# Redesigning an antibody against a Dictyostelium H protein

The target was putative glycine cleavage system H protein 3 (lipoyl-binding domain) from Dictyostelium discoideum.

Target sequence: TCTLGITKYASDQLKSIVNINLPDLNSTITRKQPFGNIESTKTVADLFSDVDGKAVLLNSDVIVDPTIVSHSPEDKGWLIKME

Starting antibody Fv, numbered sequentially along each chain: VH: QVQLQQSGADLVRPGASVKLSCTASGFTIAMKPIHWVKQRPEQGLEWIGRILALNGDIKYAPKFQDKATLTADTSSNTAYLQLSSLTSEDTAVYYCGRSYTNASWGQGTTLTVSS VL: DIVMTQSQKLMSTSVGDRVSITCKASQIVGKQVAWYQQKPGQSPKPLIYLASFRYTGVPDRFTGSGSGTDFTLTINNVQSDDLADYFCLQYRFFPFTFGAGTKLELK

Structure prediction before any mutation:
């Protein structure tokens, strides 16, 4: 399995994250295709995977409270786990 | 299969309010933004807004800020669009939808506002 | 609000032709443009997202291209089933905005 998220730098560039749209559980994730997006107050940024796989776990904590991604992007702010 | 089933056509008088429904099957609306779109004859498509039920976040297009209210009931897996102070300009087909990776639109609800 | 301009309101074509439908954004939207097909009495059907990615079930003859402000939906080998209205959508900036549509009809 591998864990997908965004870097601290990417989080800082997005500023005020207000919503995170993740894929359906067990969906197929294809490299170079977006698997979800992040909304800031004014804009939407697409999320891409570096690898192919299957989304086996979603971080519902970041959906409930997107500020976790802003404050802890490389730890508690993970987005999905893949196989 | 992902589906969105919308409420049936409605005929209402000016000044009233109406609440349109959009029930999901094949997925849980709590985890997905549900979008609403207005389509009038000859005037194309207008994005009204979207709601994410799990965190309660709602975004409206400015044009609809004082016209539309988006809500959701996760226990019935249903999103709602309420339109207030109806006028003839609100006569339209209204769609609900979810976006990628498995994008889906409901079948639409025709609202007619007539005296 | 970002204006999405589809300058061709109506295009006439023949089965087998190649047609290109254009959409221009009033500001840079990167690649966050989608295309929808709508037939009379039906809801819009998703075709393309992120300028060039086809949704599952969309035939290969539909291709999307563009970045920034200029976007194109190309239909190769037009079939009678492709006669419909086509709308672009930008989804980079709120509020999301649609083009006015291009109707594709048979000559």
């Amino acid at each position: 399995t591998c864990t997908l998220g965004i870097t601290k730098y990417a989080s800082d560039q997005l500023k005020s994250i207000v919503n995170i749209n993740l894929p359906d559980l067990n969906s197929t994730i294809t490299r170079k295709q977006p698997f979800g997006n992040i909304e800031s107050t004014k804009t939407v940024a697409d999320l891409f995977s570096d690898v192919d796989g299957k989304a086996v776990l979603l971080n519902s904590d970041v959906i409930v409270d997107p500020t976790i991604v802003s404050h802890s992007p490389e730890d508690k702010g993970w987005l999905i786990k893949m196989e | 299969q992902v589906q969105l089933q919308q409420s049936g056509a409605d005929l209402v008088r000016p000044g009233a309010s109406v609440k349109l429904s959009c029930t999901a099957s094949g997925f849980t609306i709590a985890m997905k933004p549900i979008h609403w779109v207005k389509q009038r004859p000859e005037q194309g498509l207008e994005w009204i807004g979207r709601i994410l039920a799990l965190n309660g976040d709602i975004k409206y297009a400015p044009k609809f800020q004082d016209k539309a209210t988006l809500t959701a009931d996760t226990s019935s897996n249903t999103a709602y669009l309420q339109l207030s102070s109806l006028t003839s300009e609100d006569t339209a087909v209204y769609y609900c939808g979810r976006s990628y990776t498995n994008a889906s639109w409901g079948q639409g609800t025709t609202l007619t506002v007539s005296s | 609000d970002i204006v999405m301009t589809q300058s061709q309101k109506l295009m006439s074509t023949s089965v087998g032709d190649r047609v290109s439908i254009t959409c221009k954004a009033s500001q840079i939207v990167g690649k966050q443009v989608a295309w929808y097909q709508q037939k009379p009495g039906q809801s819009p059907k998703p075709l393309i997202y992120l300028a060039s990615f086809r949704y599952t079930g969309v035939p290969d003859r539909f291709t999307g291209s563009g970045s920034g402000t200029d976007f194109t939906l190309t239909i190769n080998n037009v079939q009678s089933d492709d006669l419909a209205d086509y709308f672009c959508l930008q989804y980079r900036f709120f509020p999301f905005t649609f083009g006015a549509g291009t109707k594709l009809e048979l000559k």

Every structure and effect described here was computed by modelling and scoring the interface, not measured.

## Heavy p.Lys32Gly + heavy p.Asn55Phe + light p.Tyr49His

Predicted binding was weaker than for the starting design, which remained the template. Heavy Lys32 had hydrogen-bonded to target Asn21 and the Leu22 backbone, heavy Asn55 had bonded to the target's Ile63 backbone, and light Tyr49 had rested on target Pro34. Glycine and phenylalanine cannot make those side-chain bonds, a plausible cost, but the candidate could not be placed reliably on the target.

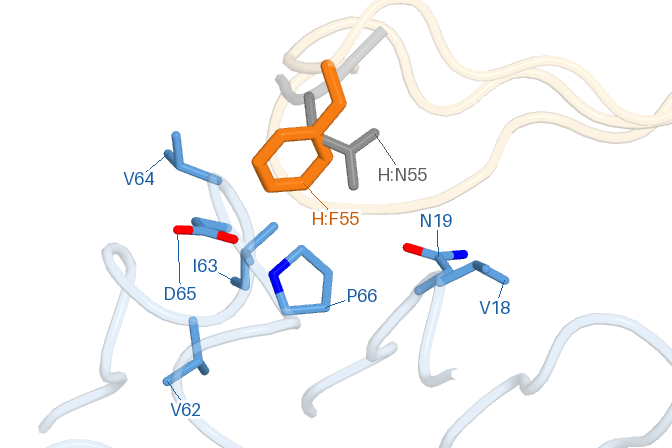
Heavy p.Asn55Phe overlaid on the earlier pose, with the old side chain gray, the new one orange and target residues, including Ile63 and Val64, blue. Dashes in these pictures mark polar contacts in a single prediction; the discussion ignores those that don't recur across predictions.

## Heavy p.Arg50Tyr + heavy p.Leu54Gln + heavy p.Tyr100Phe

This candidate scored below the template. It removed the charge that paired heavy Arg50 with target Glu39 and the hydroxyl that linked heavy Tyr100 to target Asp46. It also put a polar amide where heavy Leu54 had met the target's hydrophobic Ile63 and Val64. Any of these might have hurt, and no trustworthy pose emerged to distinguish them.

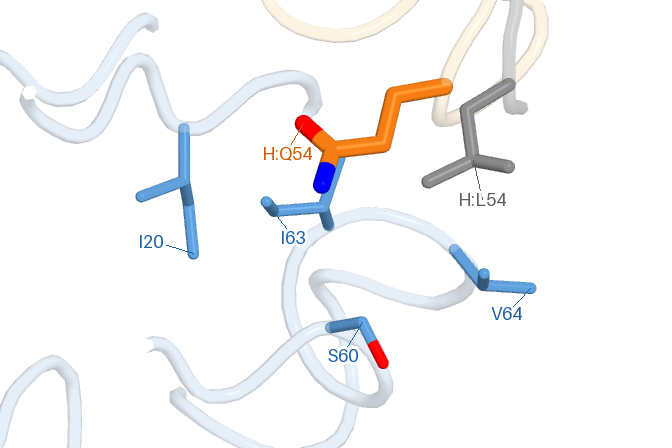
Heavy p.Leu54Gln overlaid on the earlier pose, beside target Ile63 and Val64.

## Heavy p.Leu54Val + light p.Leu50Phe

Predicted binding became much stronger, and this candidate took over as the template. The smaller heavy Val54 still packed against target Ile63 and Val64. Light Phe50 kept leucine's contacts with target Pro34 and Phe48 and also reached Asp46. Elsewhere, heavy Lys32 exchanged its hydrogen bond to target Asn21 for a salt bridge with Asp24.

Aromatic rings pack well against proline and other rings, so fuller coverage of that patch is an appealing explanation, although neither change was tested alone.

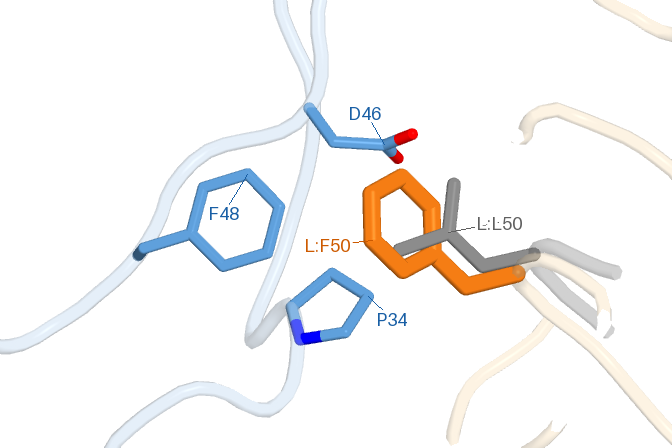
Light p.Leu50Phe with target Pro34, Asp46 and Phe48.

## Heavy p.Asn102Phe + light p.Phe94Tyr

The predicted effect was negative. Light Tyr94 kept the backbone bond to target Lys42 and hydrogen-bonded to Glu39, against which phenylalanine had simply packed. Heavy Phe102 lost asparagine's faint contact with target Asp24, and heavy Asn55 lost a bond to the target's Val64 backbone. A new hydrogen bond must repay the cost of stripping water from its partners, and this one may not have.

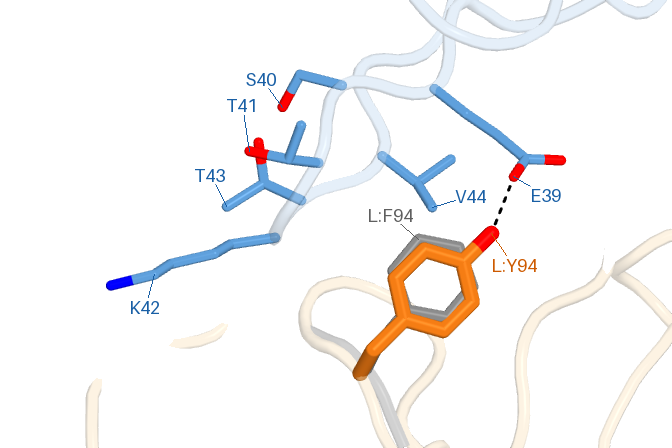
Light p.Phe94Tyr beside the target stretch from Glu39 to Val44.

## Light p.Phe50Arg + light p.Phe96Leu

Together, these changes were predicted to impair binding. Light Arg50 covered the same target residues as the ring and added a salt bridge with Asp46, but light Gln32 lost its hydrogen bond to that aspartate. Light Leu96 also fell short of target Val44, which phenylalanine had reached. The losses apparently outweighed the new charge pair.

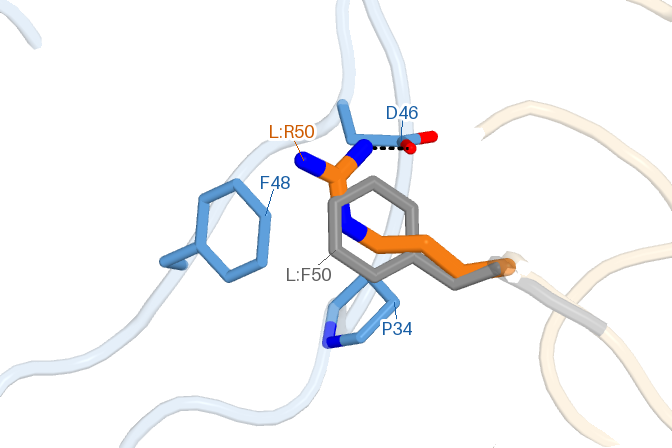
Light p.Phe50Arg with target Pro34, Asp46 and Phe48.

## Light p.Phe53His + light p.Tyr91Arg

Predicted binding was about the same, so the template stayed. Light His53 kept contact with target Gln33 but let go of Pro34. Light Tyr91 had only grazed target Val44 and Asp46, and arginine likewise only grazed Asn37 and Val44. In this setting, the added positive charge formed no salt bridge with the target.

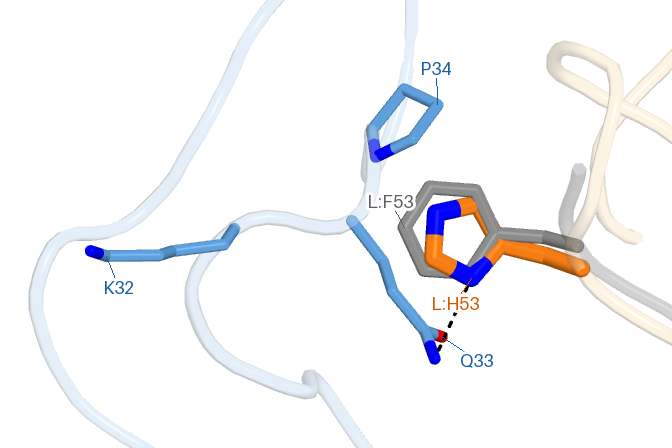
Light p.Phe53His near target Lys32, Gln33 and Pro34.

## Heavy p.Tyr100Ile + light p.Arg92Gln

The pair scored below the template. Heavy Tyr100 had lain against target Pro34 and hydrogen-bonded to Asp46, whereas the shorter, nonpolar isoleucine made no lasting contact. Light Gln92 preserved the backbone pairing with target Val44 and added a further bond to it. That leaves the missing tyrosine as the likelier cause.

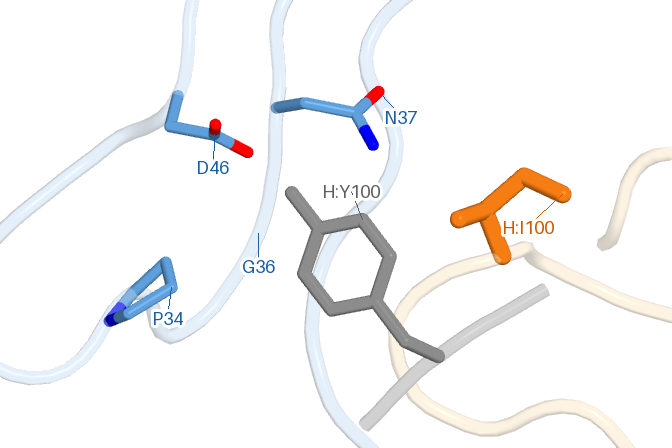
Heavy p.Tyr100Ile with target Pro34, Gly36, Asn37 and Asp46.

## Heavy p.Asp57Thr + heavy p.Asn102Ile

These changes weakened predicted binding. Heavy Thr57 removed a negative charge close to target Glu39, packed against Val18 and hydrogen-bonded to Asn19, all seemingly helpful. However, heavy Ile102 lost the slight contact with target Asp24, and the bonds from heavy Tyr100 to target Asp46 and heavy Asn55 to target Val64 disappeared. Local gains may have been outweighed by losses elsewhere.

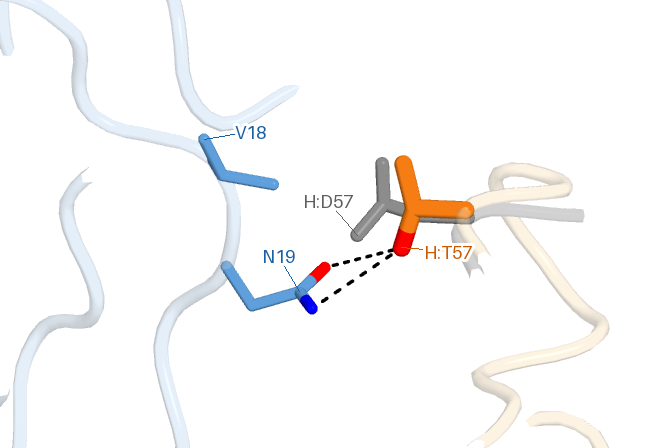
Heavy p.Asp57Thr beside target Val18 and Asn19.

## Heavy p.Asn55Lys + heavy p.Ser99Met

The predicted effect was positive, and both changes entered the template. Heavy Asn55 had bonded to the target's Val64 backbone. The longer lysine packed along target Val64 and Pro66 while hydrogen-bonding to Asn19 and the Val18 backbone. Heavy Leu52 and Asp57 also engaged target Asn19, while heavy Val54 withdrew from target Ile63 and Val64.

Heavy Met99 gave up serine's bond to target Asn21 without a steady replacement. Lysine, with its hydrocarbon stem and polar tip, therefore seems the more probable contributor.

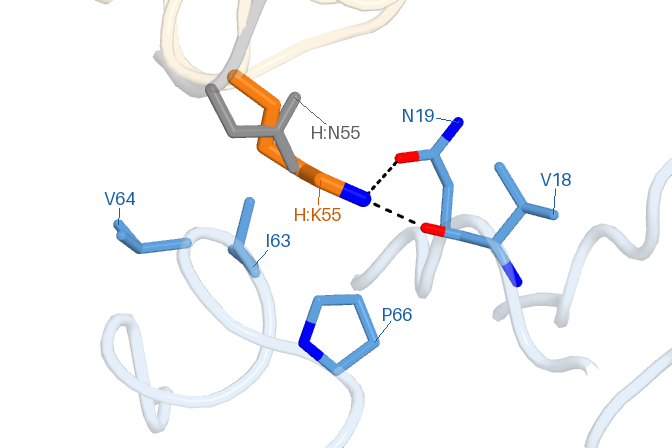
Heavy p.Asn55Lys among target Val18, Asn19, Val64 and Pro66.

## Heavy p.Pro33Ile + light p.Phe50Trp + light p.Phe94Tyr

This candidate scored far below the new template. Heavy Pro33 had sat against target Asn21, which isoleucine only skimmed. Light Trp50 contacted the same residues as phenylalanine despite its extra bulk, and light Tyr94 again bonded to target Glu39. Replacing a rigid proline might have loosened its loop, but the contacts do not explain so large a drop.

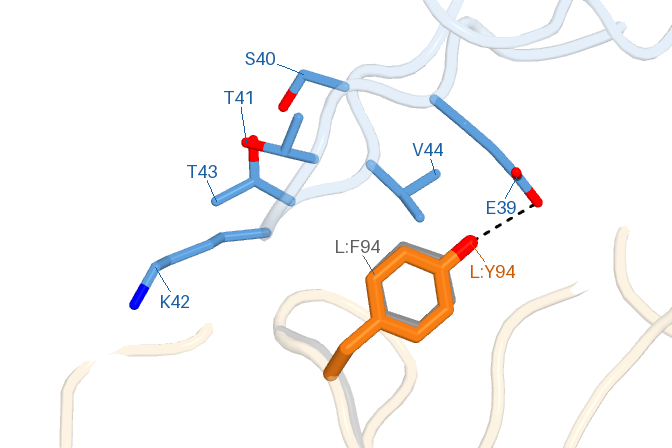
Light p.Phe94Tyr with target Glu39, Lys42, Thr43 and Val44.

## Heavy p.Arg50Gly + heavy p.Asn102Gln + light p.Tyr91Arg

The combination was predicted to improve binding and became the template. Heavy Gly50 surrendered arginine's salt bridge with target Glu39, but heavy Lys59 picked up that partner. Heavy Gln102 kept the packing and backbone bond that asparagine had by then formed with target Asp24, and extended to Pro23. Light Arg91 replaced a marginal tyrosine contact with a salt bridge to target Asp46.

The same light-chain arginine had made no such bridge earlier. Perhaps removing heavy Arg50 made room or eased repulsion, letting the surrounding side chains rearrange.

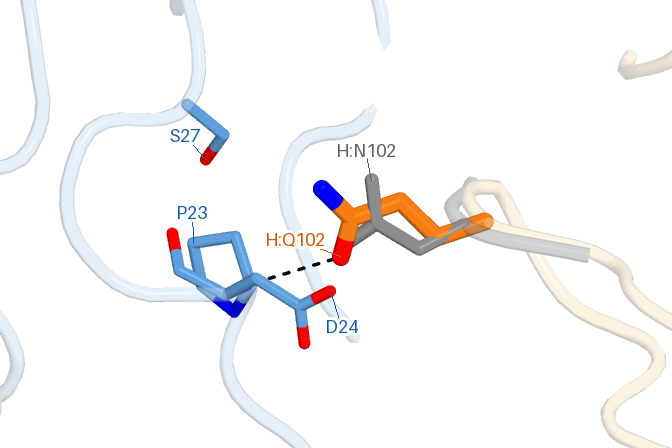
Heavy p.Asn102Gln near target Pro23, Asp24 and Ser27.

## Heavy p.Tyr100Asn + light p.Phe53Met

Predicted binding was much weaker. In the current template, heavy Tyr100 lay against target Asn37 and hydrogen-bonded to Glu39. Asparagine, though polar, held neither contact, presumably for lack of reach. Light Met53 kept target Gln33 but lost Pro34. Histidine there had lost the same contact in a neutral candidate, which points tentatively to heavy position 100.

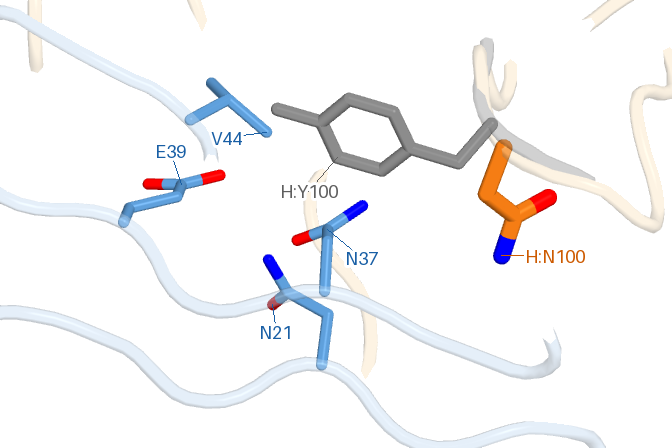
Heavy p.Tyr100Asn with target Asn21, Asn37, Glu39 and Val44.

## Heavy p.Met31Tyr + light p.Phe93Ile

The predicted effect was roughly neutral, and neither change was kept. Heavy Tyr31 added target Ser60 to methionine's contact with Ile63. Light Ile93 only brushed target Thr43, where the ring had packed, and light Gln32 lost its bond to target Asp46. Either the gains and losses cancelled, or these contacts mattered little.

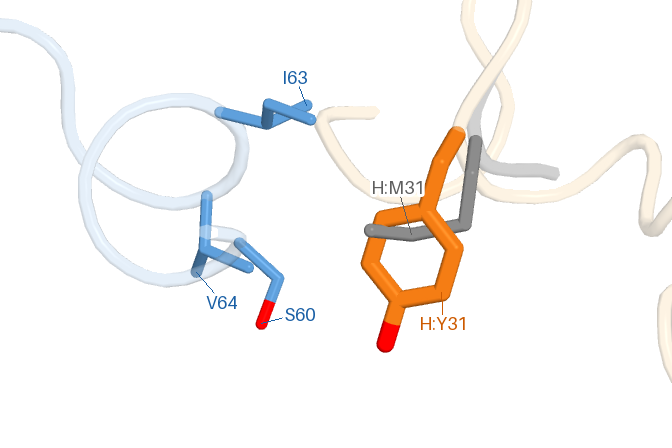
Heavy p.Met31Tyr beside target Ser60, Ile63 and Val64.

## Heavy p.Leu52Phe + heavy p.Tyr100Phe

With these phenylalanines, the candidate scored below the template. Heavy Phe52 met target Asn19 just as leucine had. Heavy Phe100 spread across target Pro34, Gly36, Asn37 and Asp46 but could not hydrogen-bond to Glu39, and light Phe50 lost touch with target Asp46. Broader packing seemed a poor substitute for tyrosine's hydroxyl, though bulk at heavy position 52 may also have counted.

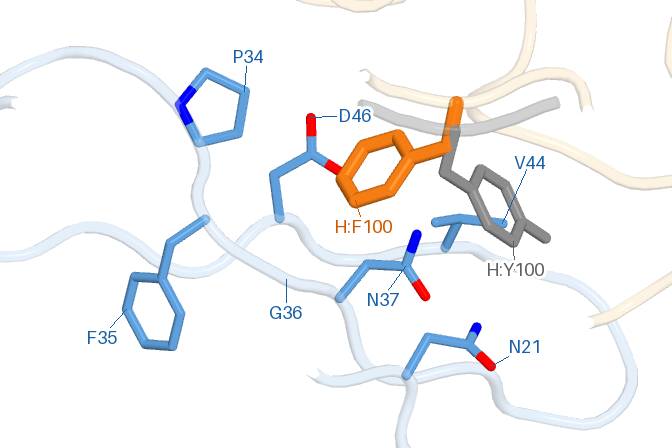
Heavy p.Tyr100Phe among target Pro34, Gly36, Asn37 and Asp46.

## Heavy p.Gln102Asn + light p.Phe50Leu + light p.Arg91Tyr

Restoring these starting residues was predicted to impair binding severely. Heavy Asn102 no longer reached target Pro23, light Leu50 no longer reached target Asp46, and light Tyr91 could not maintain the salt bridge to that aspartate. The result supported the replaced residues as a group and suggested that contacts around target Asp46 were especially valuable.

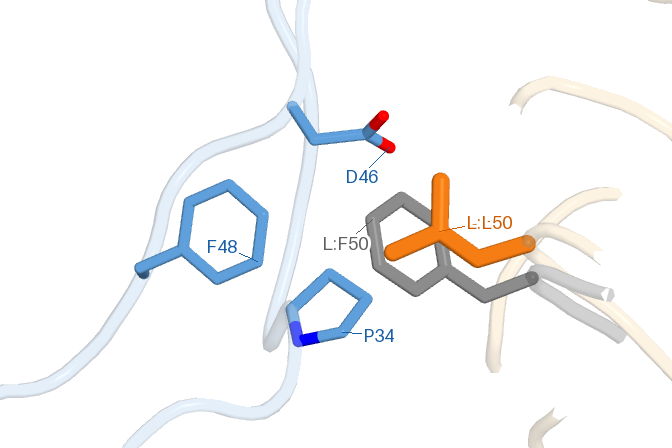
Light p.Phe50Leu with target Pro34, Asp46 and Phe48.

## Heavy p.Met31Phe + heavy p.Tyr100Lys + light p.Arg91Thr

This candidate scored about level with the template, which was retained. Heavy Phe31 touched target Ile63 as methionine had. Light Thr91 lost the salt bridge to target Asp46, but heavy Lys100 supplied its own, giving up tyrosine's bond to target Glu39 while packing against Asn37 and Val44. It appeared that either chain could deliver the positive charge.

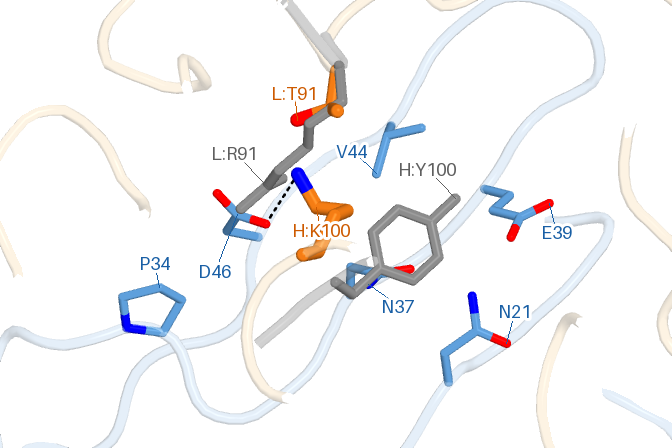
Heavy p.Tyr100Lys + light p.Arg91Thr near target Asn37, Glu39, Val44 and Asp46.

## Heavy p.Lys59Tyr + heavy p.Tyr100Trp + light p.Phe94Trp

The predicted effect was strongly negative. Each replaced residue had contacted target Glu39: heavy Lys59 by a salt bridge, heavy Tyr100 by a hydrogen bond and light Phe94 by packing. Larger rings may have crowded the glutamate while depriving it of polar partners, but the modelled complex was too uncertain to show new contacts.

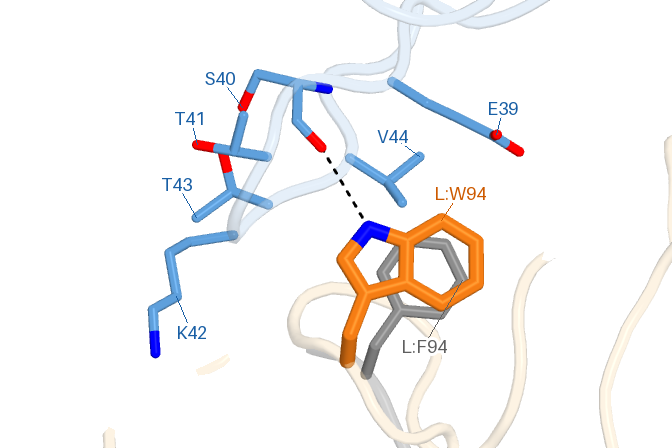
Light p.Phe94Trp beside the target stretch from Glu39 to Val44.

## Heavy p.Leu52Gln + heavy p.Gln102Phe

Predicted binding came out weaker. Heavy Gln52 still packed against target Asn19, but nearby heavy Lys55 lost its hold on target Val18 and Val64, and heavy Asp57 slipped off target Val18. Heavy Phe102 touched target Pro23 and Ser27 while abandoning Asp24, whose backbone its ring could not hydrogen-bond. Either disturbance could have been responsible.

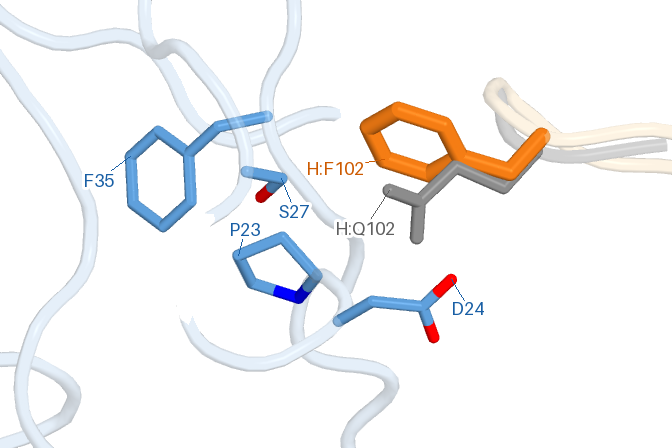
Heavy p.Gln102Phe with target Pro23, Asp24, Ser27 and Phe35.

## The resulting design

The best design combined heavy p.Arg50Gly + p.Leu54Val + p.Asn55Lys + p.Ser99Met + p.Asn102Gln with light p.Leu50Phe + p.Tyr91Arg. Its predicted binding was much stronger than the starting design's, and its interface was modelled with confidence.

Final sequence: VH: QVQLQQSGADLVRPGASVKLSCTASGFTIAMKPIHWVKQRPEQGLEWIGGILAVKGDIKYAPKFQDKATLTADTSSNTAYLQLSSLTSEDTAVYYCGRMYTQASWGQGTTLTVSS VL: DIVMTQSQKLMSTSVGDRVSITCKASQIVGKQVAWYQQKPGQSPKPLIYFASFRYTGVPDRFTGSGSGTDFTLTINNVQSDDLADYFCLQRRFFPFTFGAGTKLELK

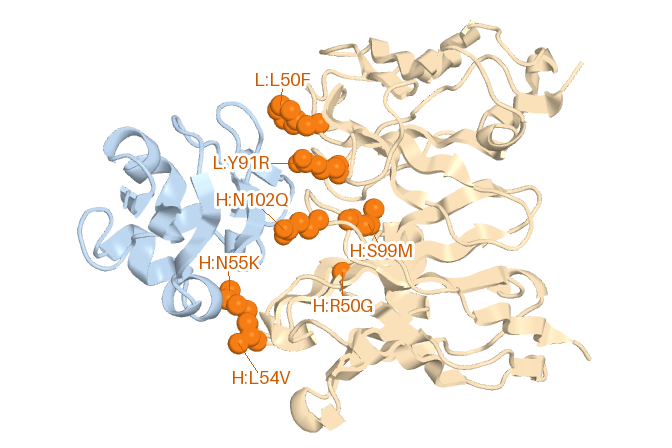
The whole final complex, with the target pale blue, the binder pale orange and side chains that differ from the start as orange spheres.

## What this target wants from a binder

The predictions favored a positive partner for each of the site's acidic residues: heavy Lys32 and Arg98 for target Asp24, heavy Lys59 for target Glu39, and light Arg91 for target Asp46. Heavy position 100 did best with a long, polar-tipped side chain, either tyrosine or a lysine that took over the bridge to target Asp46.

Around these charges, the favored design used aromatic packing, with light Tyr49, Phe50 and Phe53 on target Pro34 and light Phe94 and Phe96 on target Val44. Light residues 92 and 94 paired with the target's backbone. Long hydrogen-bond donors suited heavy positions 55 and 102, where lysine reached the backbone of target Val18 and glutamine that of Asp24.

Candidates scored lower with short or nonpolar replacements for heavy Tyr100, hydrophobic residues at heavy position 102, replacements for heavy Leu52 or light Phe50, or larger side chains at light position 94. Because changes always came in groups, these predicted preferences are best treated as leads, and any new contact should be weighed against those it displaces.